Designing a minibinder against a Uri superfamily endonuclease

The target is a Uri superfamily endonuclease from Alphaproteobacteria, possibly a single domain of it: MSLPVGLRDCICGARWVSERTVAHLPDGPGSYVLLIRLPRRLPLDMPRLGNPVLSRGWYAYCGSAHGPGGIRARVSRHMRREKTLRWHVDRLTIAAGEVRAAAFADRGECDLVATLMQAGFTVPVSGFGSTDCRVCPAHLLRWPGQGATVVGSAVT

The starting design is an 85-residue minibinder: MPSKEYLLREMLKSAEQGERDLERALKEGDLEKKGGKDAIKLVKKLKKLLKKGDVKKIRKAAFEVSQSSQPNPAFNRLFRFLAEL

The two are predicted to dock like this:
């Protein structure tokens, strides 16, 4: 249930749900943030993005939902561990040790990306999840961790 | 206020653009291959239903598309019209 120190408060006003509490999310349109914990390194077979390898740790993915079922339906799908892969982020959520989510009905995806970057999140894979976005470097971000330093933290 | 015919026509235009966006993304490697092909099939099914005008079947197919597609302007427009249908 508890998120690491600093991660829970990375976005002001976020109310993080787990798989058990996803029904508490609104079923209306808006944006969401997934927090995804990778328990081990994850090679991604994505040649167009340079076949990156994600290190273990916490990641944030910013998305939006404007269709039937809204944020609740979209996030519920992200939290399922058995699913046909459709989005590249699905590779992370099926490999995750933990997934948390928060809804932001009145904020855009790119505003959320900017907020997280100002909070110290970094871009592990340029262009990840941003095919239809002209302003963001990526919609997947990596949390540097509590107490991470410039020298003492390897993000690979 | 908008007629059913107008809404269905605008939804069909939006679905056609969404399909083109998915096909481009699949060709460029921006979608998972199997899931991307499945999403395109769902949009094609929705397009057929939009031409027939069966609102209950359209809502069901649109939900399937919503679960299968990344957000983009075309699908967002489609869903806005659906809310008025």
């Amino acid at each position: 249930m508890s998120l690491p120190v600093g991660l829970r408060d990375c976005i002001c006003g976020a109310r993080w749900v787990s798989e058990r509490t996803v029904a508490h999310l609104p079923d209306g349109p808006g944006s969401y943030v997934l927090l995804i914990r990778l328990p081990r390194r994850l090679p991604l077979d994505m040649p167009r993005l340079g076949n990156p390898v994600l290190s273990r740790g916490w990641y944030a993915y910013c998305g939006s939902a404007h269709g039937p079922g809204g944020i609740r339906a979209r996030v519920s799908r992200h939290m399922r561990r058995e699913k046909t892969l459709r989005w590249h982020v699905d590779r992370l959520t099926i490999a995750a040790g933990e997934v948390r989510a928060a809804a932001f009905a009145d904020r855009g995806e790119c505003d959320l990306v900017a907020t997280l970057m100002q909070a110290g999140f970094t871009v592990p894979v340029s262009g990840f999840g941003s095919t239809d976005c002209r302003v963001c470097p990526a919609h997947l971000l990596r949390w540097p961790g509590q107490g991470a330093t410039v020298v003492g933290s390897a993000v690979t | 206020m908008p007629s059913k015919e107008y809404l269905l026509r605008e939804m069909l235009k939006s679905a056609e653009q969404g399909e083109r966006d998915l096909e481009r993304a699949l060709k460029e490697g921006d979608l998972e291959k199997k899931g991307g092909k499945d999403a395109i099939k769902l949009v094609k099914k929705l397009k057929k239903l939009l031409k027939k005008g069966d609102v209950k079947k359209i809502r069901k197919a649109a939900f399937e598309v919503s679960q299968s597609s990344q957000p983009n302007p075309a699908f967002n427009r489609l869903f806005r019209f659906l809310a008025e249908l």

All structures and effects described here are computed by a prediction model, not measured, and real binding may differ.

1. Compared with the starting design, our first baseline, is the binder mutant D38Q/F79T predicted to bind better? No, predicted binding declines sharply. In helix 4, F79 rests against the target's H66–G67–P68 loop, while D38 in helix 2 only grazes target T84 and R86. The mutant has no reliable pose. Threonine may be too small to cover the loop, though D38Q could also contribute.

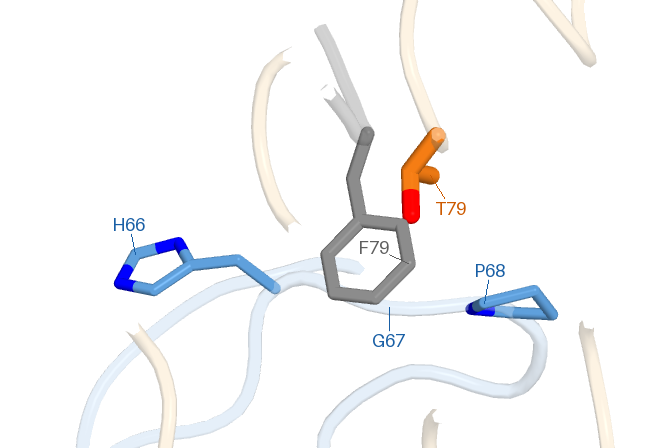
F79T beside target H66, G67 and P68, with the old side chain gray, the new one orange and target residues blue. In every panel, a dashed line is a polar contact in that particular model; the text follows the consensus of the predictions, so the two can differ.

2. Is G29T bad news for binding? Yes, predicted binding suffers badly. G29 lies in the loop after helix 1, where its backbone hydrogen-bonds to target H88. With threonine there, the model cannot place the binder with confidence. A side chain that branches so near the backbone may distort this turn.

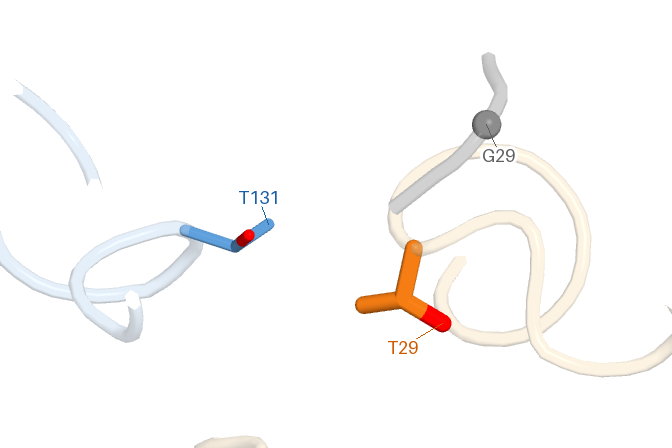
G29T, laid onto the baseline pose, near target T131.

3. What does G35T/F79H do to affinity? It lowers predicted affinity greatly. In helix 2, the backbone of G35 hydrogen-bonds to target L85 and R86, a close approach that probably leaves little room for threonine. Histidine keeps a ring at 79, but a smaller, more polar one. No dependable pose emerges, and either mutation could be responsible.

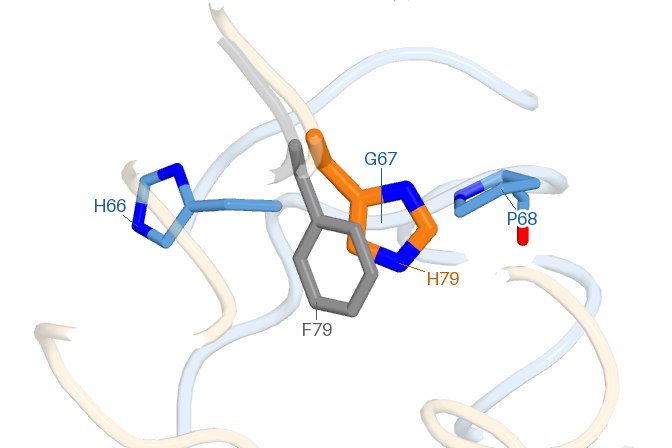
F79H, laid onto the baseline pose, with target H66, G67 and P68.

4. Does G29M/L42E improve on the baseline? No, predicted binding is on a par. M29 gives up the backbone bond to target H88 and leans on target P47. In helix 2, E42 forms a salt bridge with target R86, which leucine only brushed, while binder Q70 loses its bond to target Y61. Gains and losses may cancel. Position 29 can evidently hold a side chain here, perhaps because methionine is unbranched. The baseline stays.

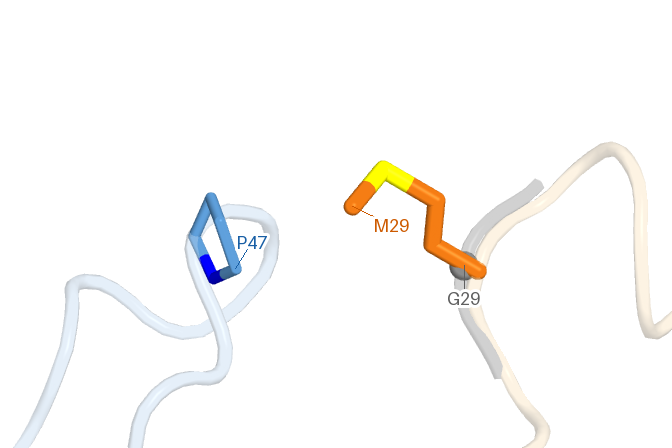
G29M next to target P47.

5. Does L31I/S68M spell trouble for binding? No, the prediction is neutral. Loop residue L31 skims target R86 and H88, whereas I31 settles against target W87. In helix 3, M68 still lies against target R86 but lacks serine's hydrogen bond to it. New nonpolar contact may offset that loss. Neither mutation is kept.

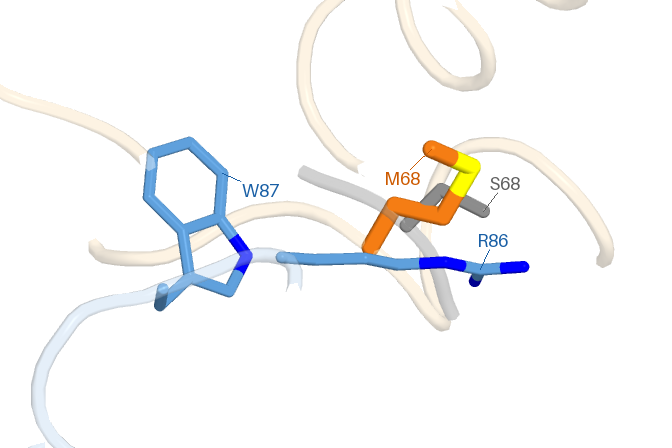
S68M with target R86 and W87.

6. How does N72T/F79L affect affinity? Predicted affinity falls steeply. N72, in the loop before helix 4, contacts target D132, and F79 covers target H66 to P68, but the mutant has no trustworthy pose. Leucine is hydrophobic without being flat, so the target loop may need an aromatic face. N72T could equally be at fault.

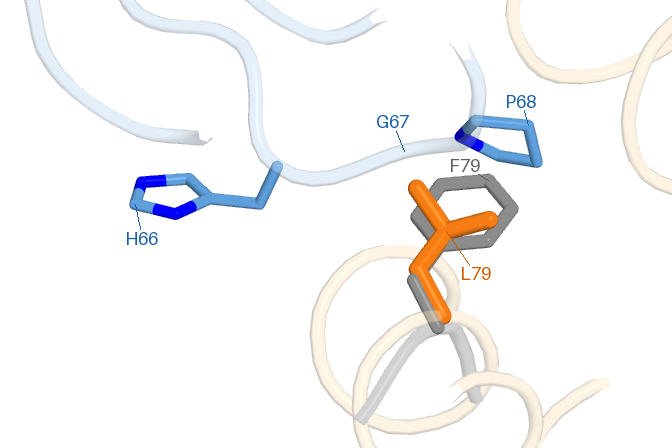
F79L, laid onto the baseline pose, with target H66, G67 and P68.

7. Set against the baseline, does S69A bind better? Yes, predicted binding improves. Just after helix 3, S69 makes a backbone hydrogen bond to target R74, while A69 only lightly touches R74 and W87. Binder Q67 gains a bond to the backbone of target A73. However, binder R24 loses its salt bridge to target D132, and binder G29 and E32 lose backbone bonds to target H88 and R86, respectively. These contacts do not explain the gain. S69A becomes the baseline.

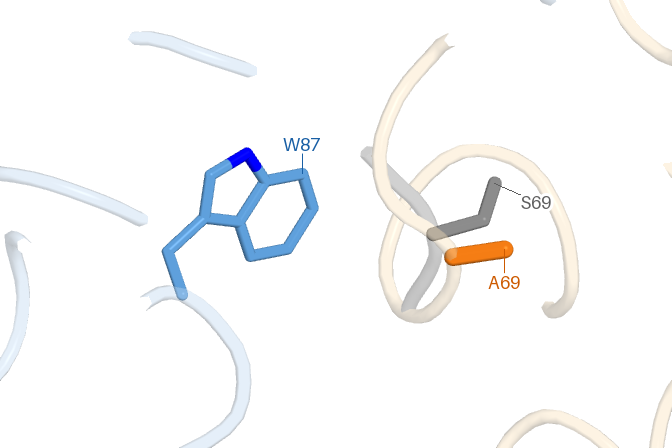
S69A near target W87.

8. Is D30R/Q67D bad news for binding? Yes, binding is predicted to suffer. In helix 3, D67 trades glutamine's contacts with target A73 for contacts with R77 and a salt bridge to R80. Loop residue 30 keeps its backbone bond to target H88, but binder E32 loses its own bond to H88. Arginine at 30 may be unwelcome on this arginine-rich target, or the loss at A73 may matter more.

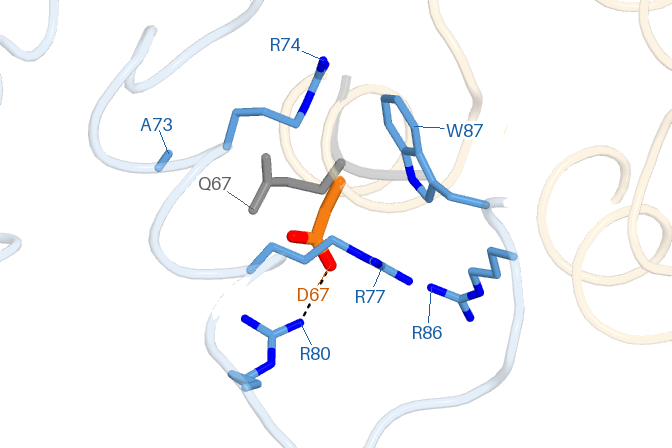
Q67D among target A73, R74, R77, R80, R86 and W87.

9. What does L42Y/Q70F do to affinity? It lowers the predicted affinity. Like leucine, Y42 hardly reaches target R86. In the loop after helix 3, Q70 lies against target W87, but F70 contacts target D132 instead. A nonpolar ring seems a poor partner for that carboxylate, although Q70F is not tested alone.

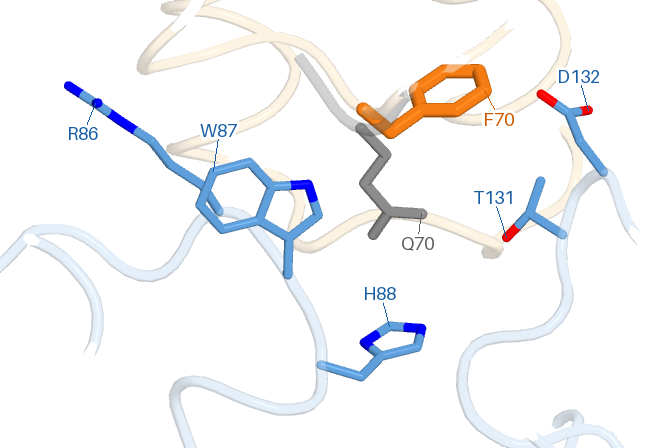
Q70F with target R86, W87, H88, T131 and D132.

10. Is A62S/Q67W an improvement on the baseline? No, modelled binding declines. Position 62 in helix 3 stays at the fringe of target P68. W67 spreads across target A73, R77 and R80 and makes a backbone bond to R77, but loses glutamine's bond to the A73 backbone. Aspartate loses it too, suggesting that this bond matters more than added surface.

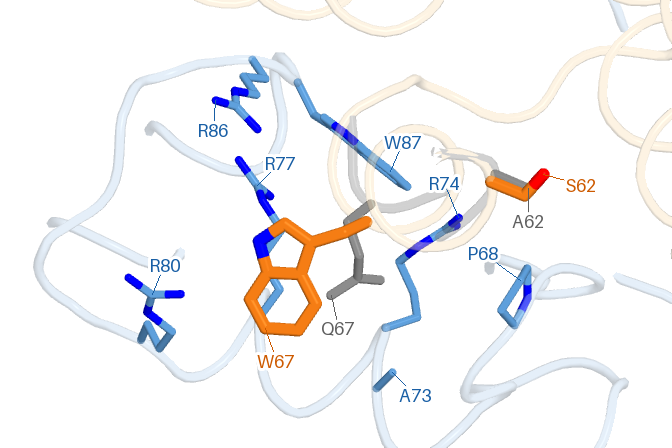
Q67W and A62S with target P68, A73, R74, R77, R80, R86 and W87.

11. Does L31Y/E32D hurt binding? Yes, predicted binding weakens. Y31 gains contact with target R86, including a hydrogen bond to its backbone. Next along the loop, D32 keeps the contact with target L85 and the salt bridge to R91, but loses glutamate's contacts with R86 and H88. Aspartate is one carbon shorter and may not span the site, though the tyrosine could also shift the loop.

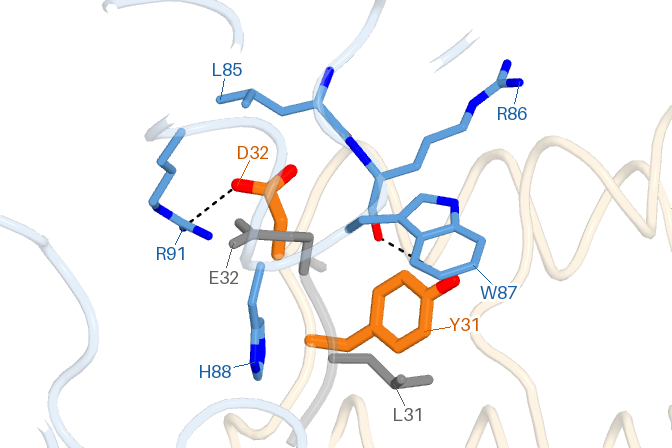
E32D and L31Y with target L85, R86, W87, H88 and R91.

12. What happens to affinity with F63W/F79K? Predicted affinity drops a long way. F63 in helix 3 sits on target P68 and A73, so it shares P68 with F79. The mutant yields no convincing pose. Tryptophan may crowd this patch, and lysine replaces a flat ring with a charged chain, so either could disrupt it.

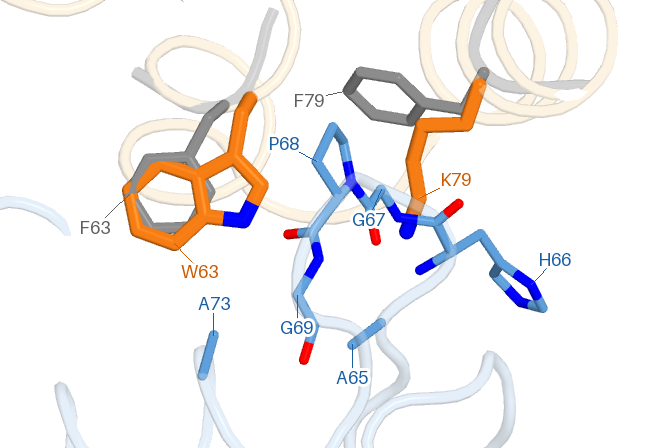
F79K and F63W, laid onto the baseline pose, with target A65, H66, G67, P68, G69 and A73.

13. Compared with the baseline, does S68N/F79Y bind better? Yes, predicted binding improves. N68 contacts and hydrogen-bonds to target R86, as serine does. Y79 covers target H66, G67 and P68, as phenylalanine does. Unlike the earlier replacements at 79, tyrosine preserves the six-membered aromatic ring, which may be why it fits. The unchanged contacts leave the gain unexplained. Both mutations enter the baseline.

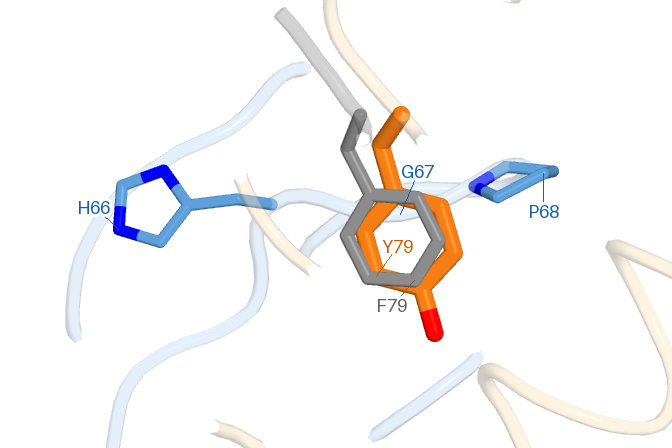
F79Y against target H66, G67 and P68.

14. Is N68S/Q70E bad news for binding? Yes, predicted binding suffers. The restored S68 keeps the bond to target R86. Q70 only grazes target W87 and T131 in this baseline, while E70 rests on W87 and bonds to the backbone of target H88. The added contacts do not account for a decline, but a negative charge near target D132 might.

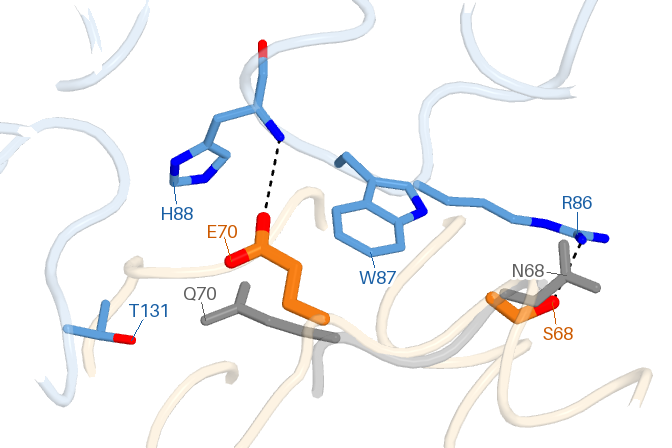
N68S and Q70E with target R86, W87, H88 and T131.

15. What does L31I/N68S do to affinity? It raises the predicted affinity. I31 remains at the edge of target H88, S68 retains the bond to target R86, and binder E32 loses some contact with target R91. Nothing here explains the gain. This mutant becomes the baseline. Since asparagine at 68 proves dispensable, F79Y may have driven the gain in mutant 13.

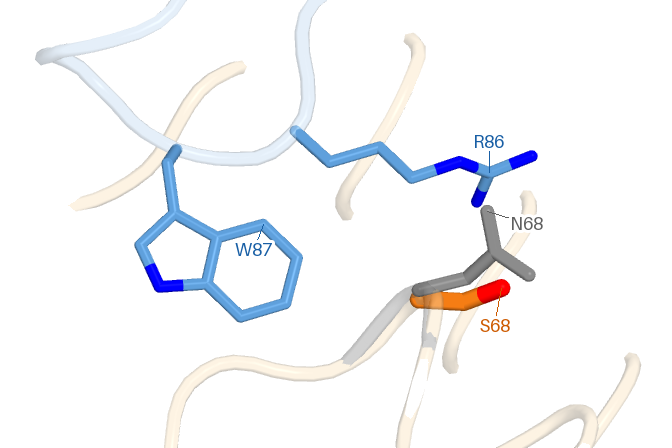
N68S beside target R86 and W87.

16. Does Q70E improve binding over the baseline? No, predicted binding declines. Both side chains lie against target W87, but E70 loses the hydrogen bond that Q70 now makes to the backbone of target R86. Glutamine's amide can donate such a bond and glutamate's carboxylate cannot, which, along with the added charge, may explain the cost. Q70E probably also accounts for the decline in mutant 14.

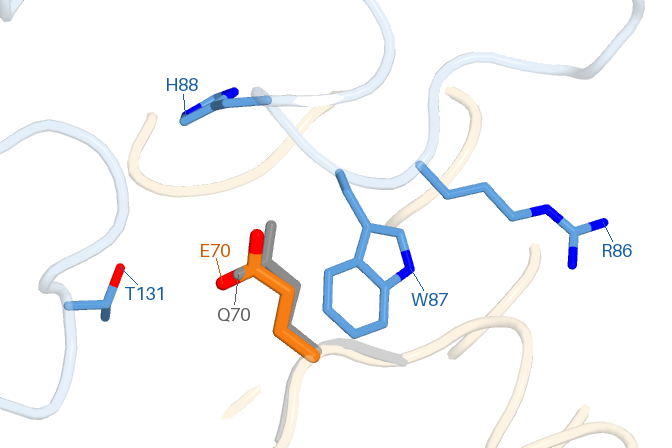
Q70E with target R86, W87, H88 and T131.

The best design is mutant 15. It carries L31I, S69A and F79Y, has a confidently modelled interface, and is predicted to bind far better than the starting design.

Its sequence is: MPSKEYLLREMLKSAEQGERDLERALKEGDIEKKGGKDAIKLVKKLKKLLKKGDVKKIRKAAFEVSQSAQPNPAFNRLYRFLAEL

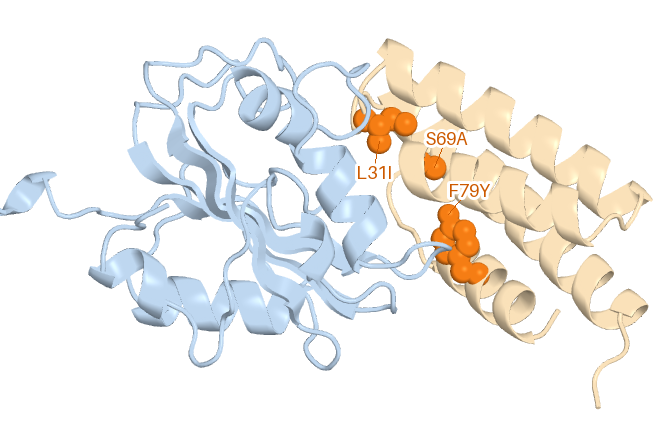
The final complex, with the target pale blue, the binder pale orange and side chains that differ from the start as orange spheres.

What does this target want from a binder? Over the target's H66–P68 loop, the predictions favor aromatic cover from tyrosine or phenylalanine at binder position 79, supported by F63 and L82. Every mutant with threonine, histidine, leucine or lysine at 79 loses its pose, though each carries a second mutation.

Along target T84 to R91, the favored design uses the reach of binder E32 to engage H88 and R91, the backbone of binder G35 to meet L85, and a small polar residue at 68 to bond to R86. Binder D30 and D38 pair with target R48 and R86. Glutamines at 67 and 70 bond to the target backbone at A73 and R86, and alanine is preferred to serine at 69.

The clearest things to avoid are threonine at 29 and glutamate at 70, each predicted to weaken binding on its own. Paired mutations also argue, less firmly, against shortening E32, enlarging G35 or F63, reversing the charge at 30, replacing Q67 with aspartate or tryptophan, and placing phenylalanine at 70.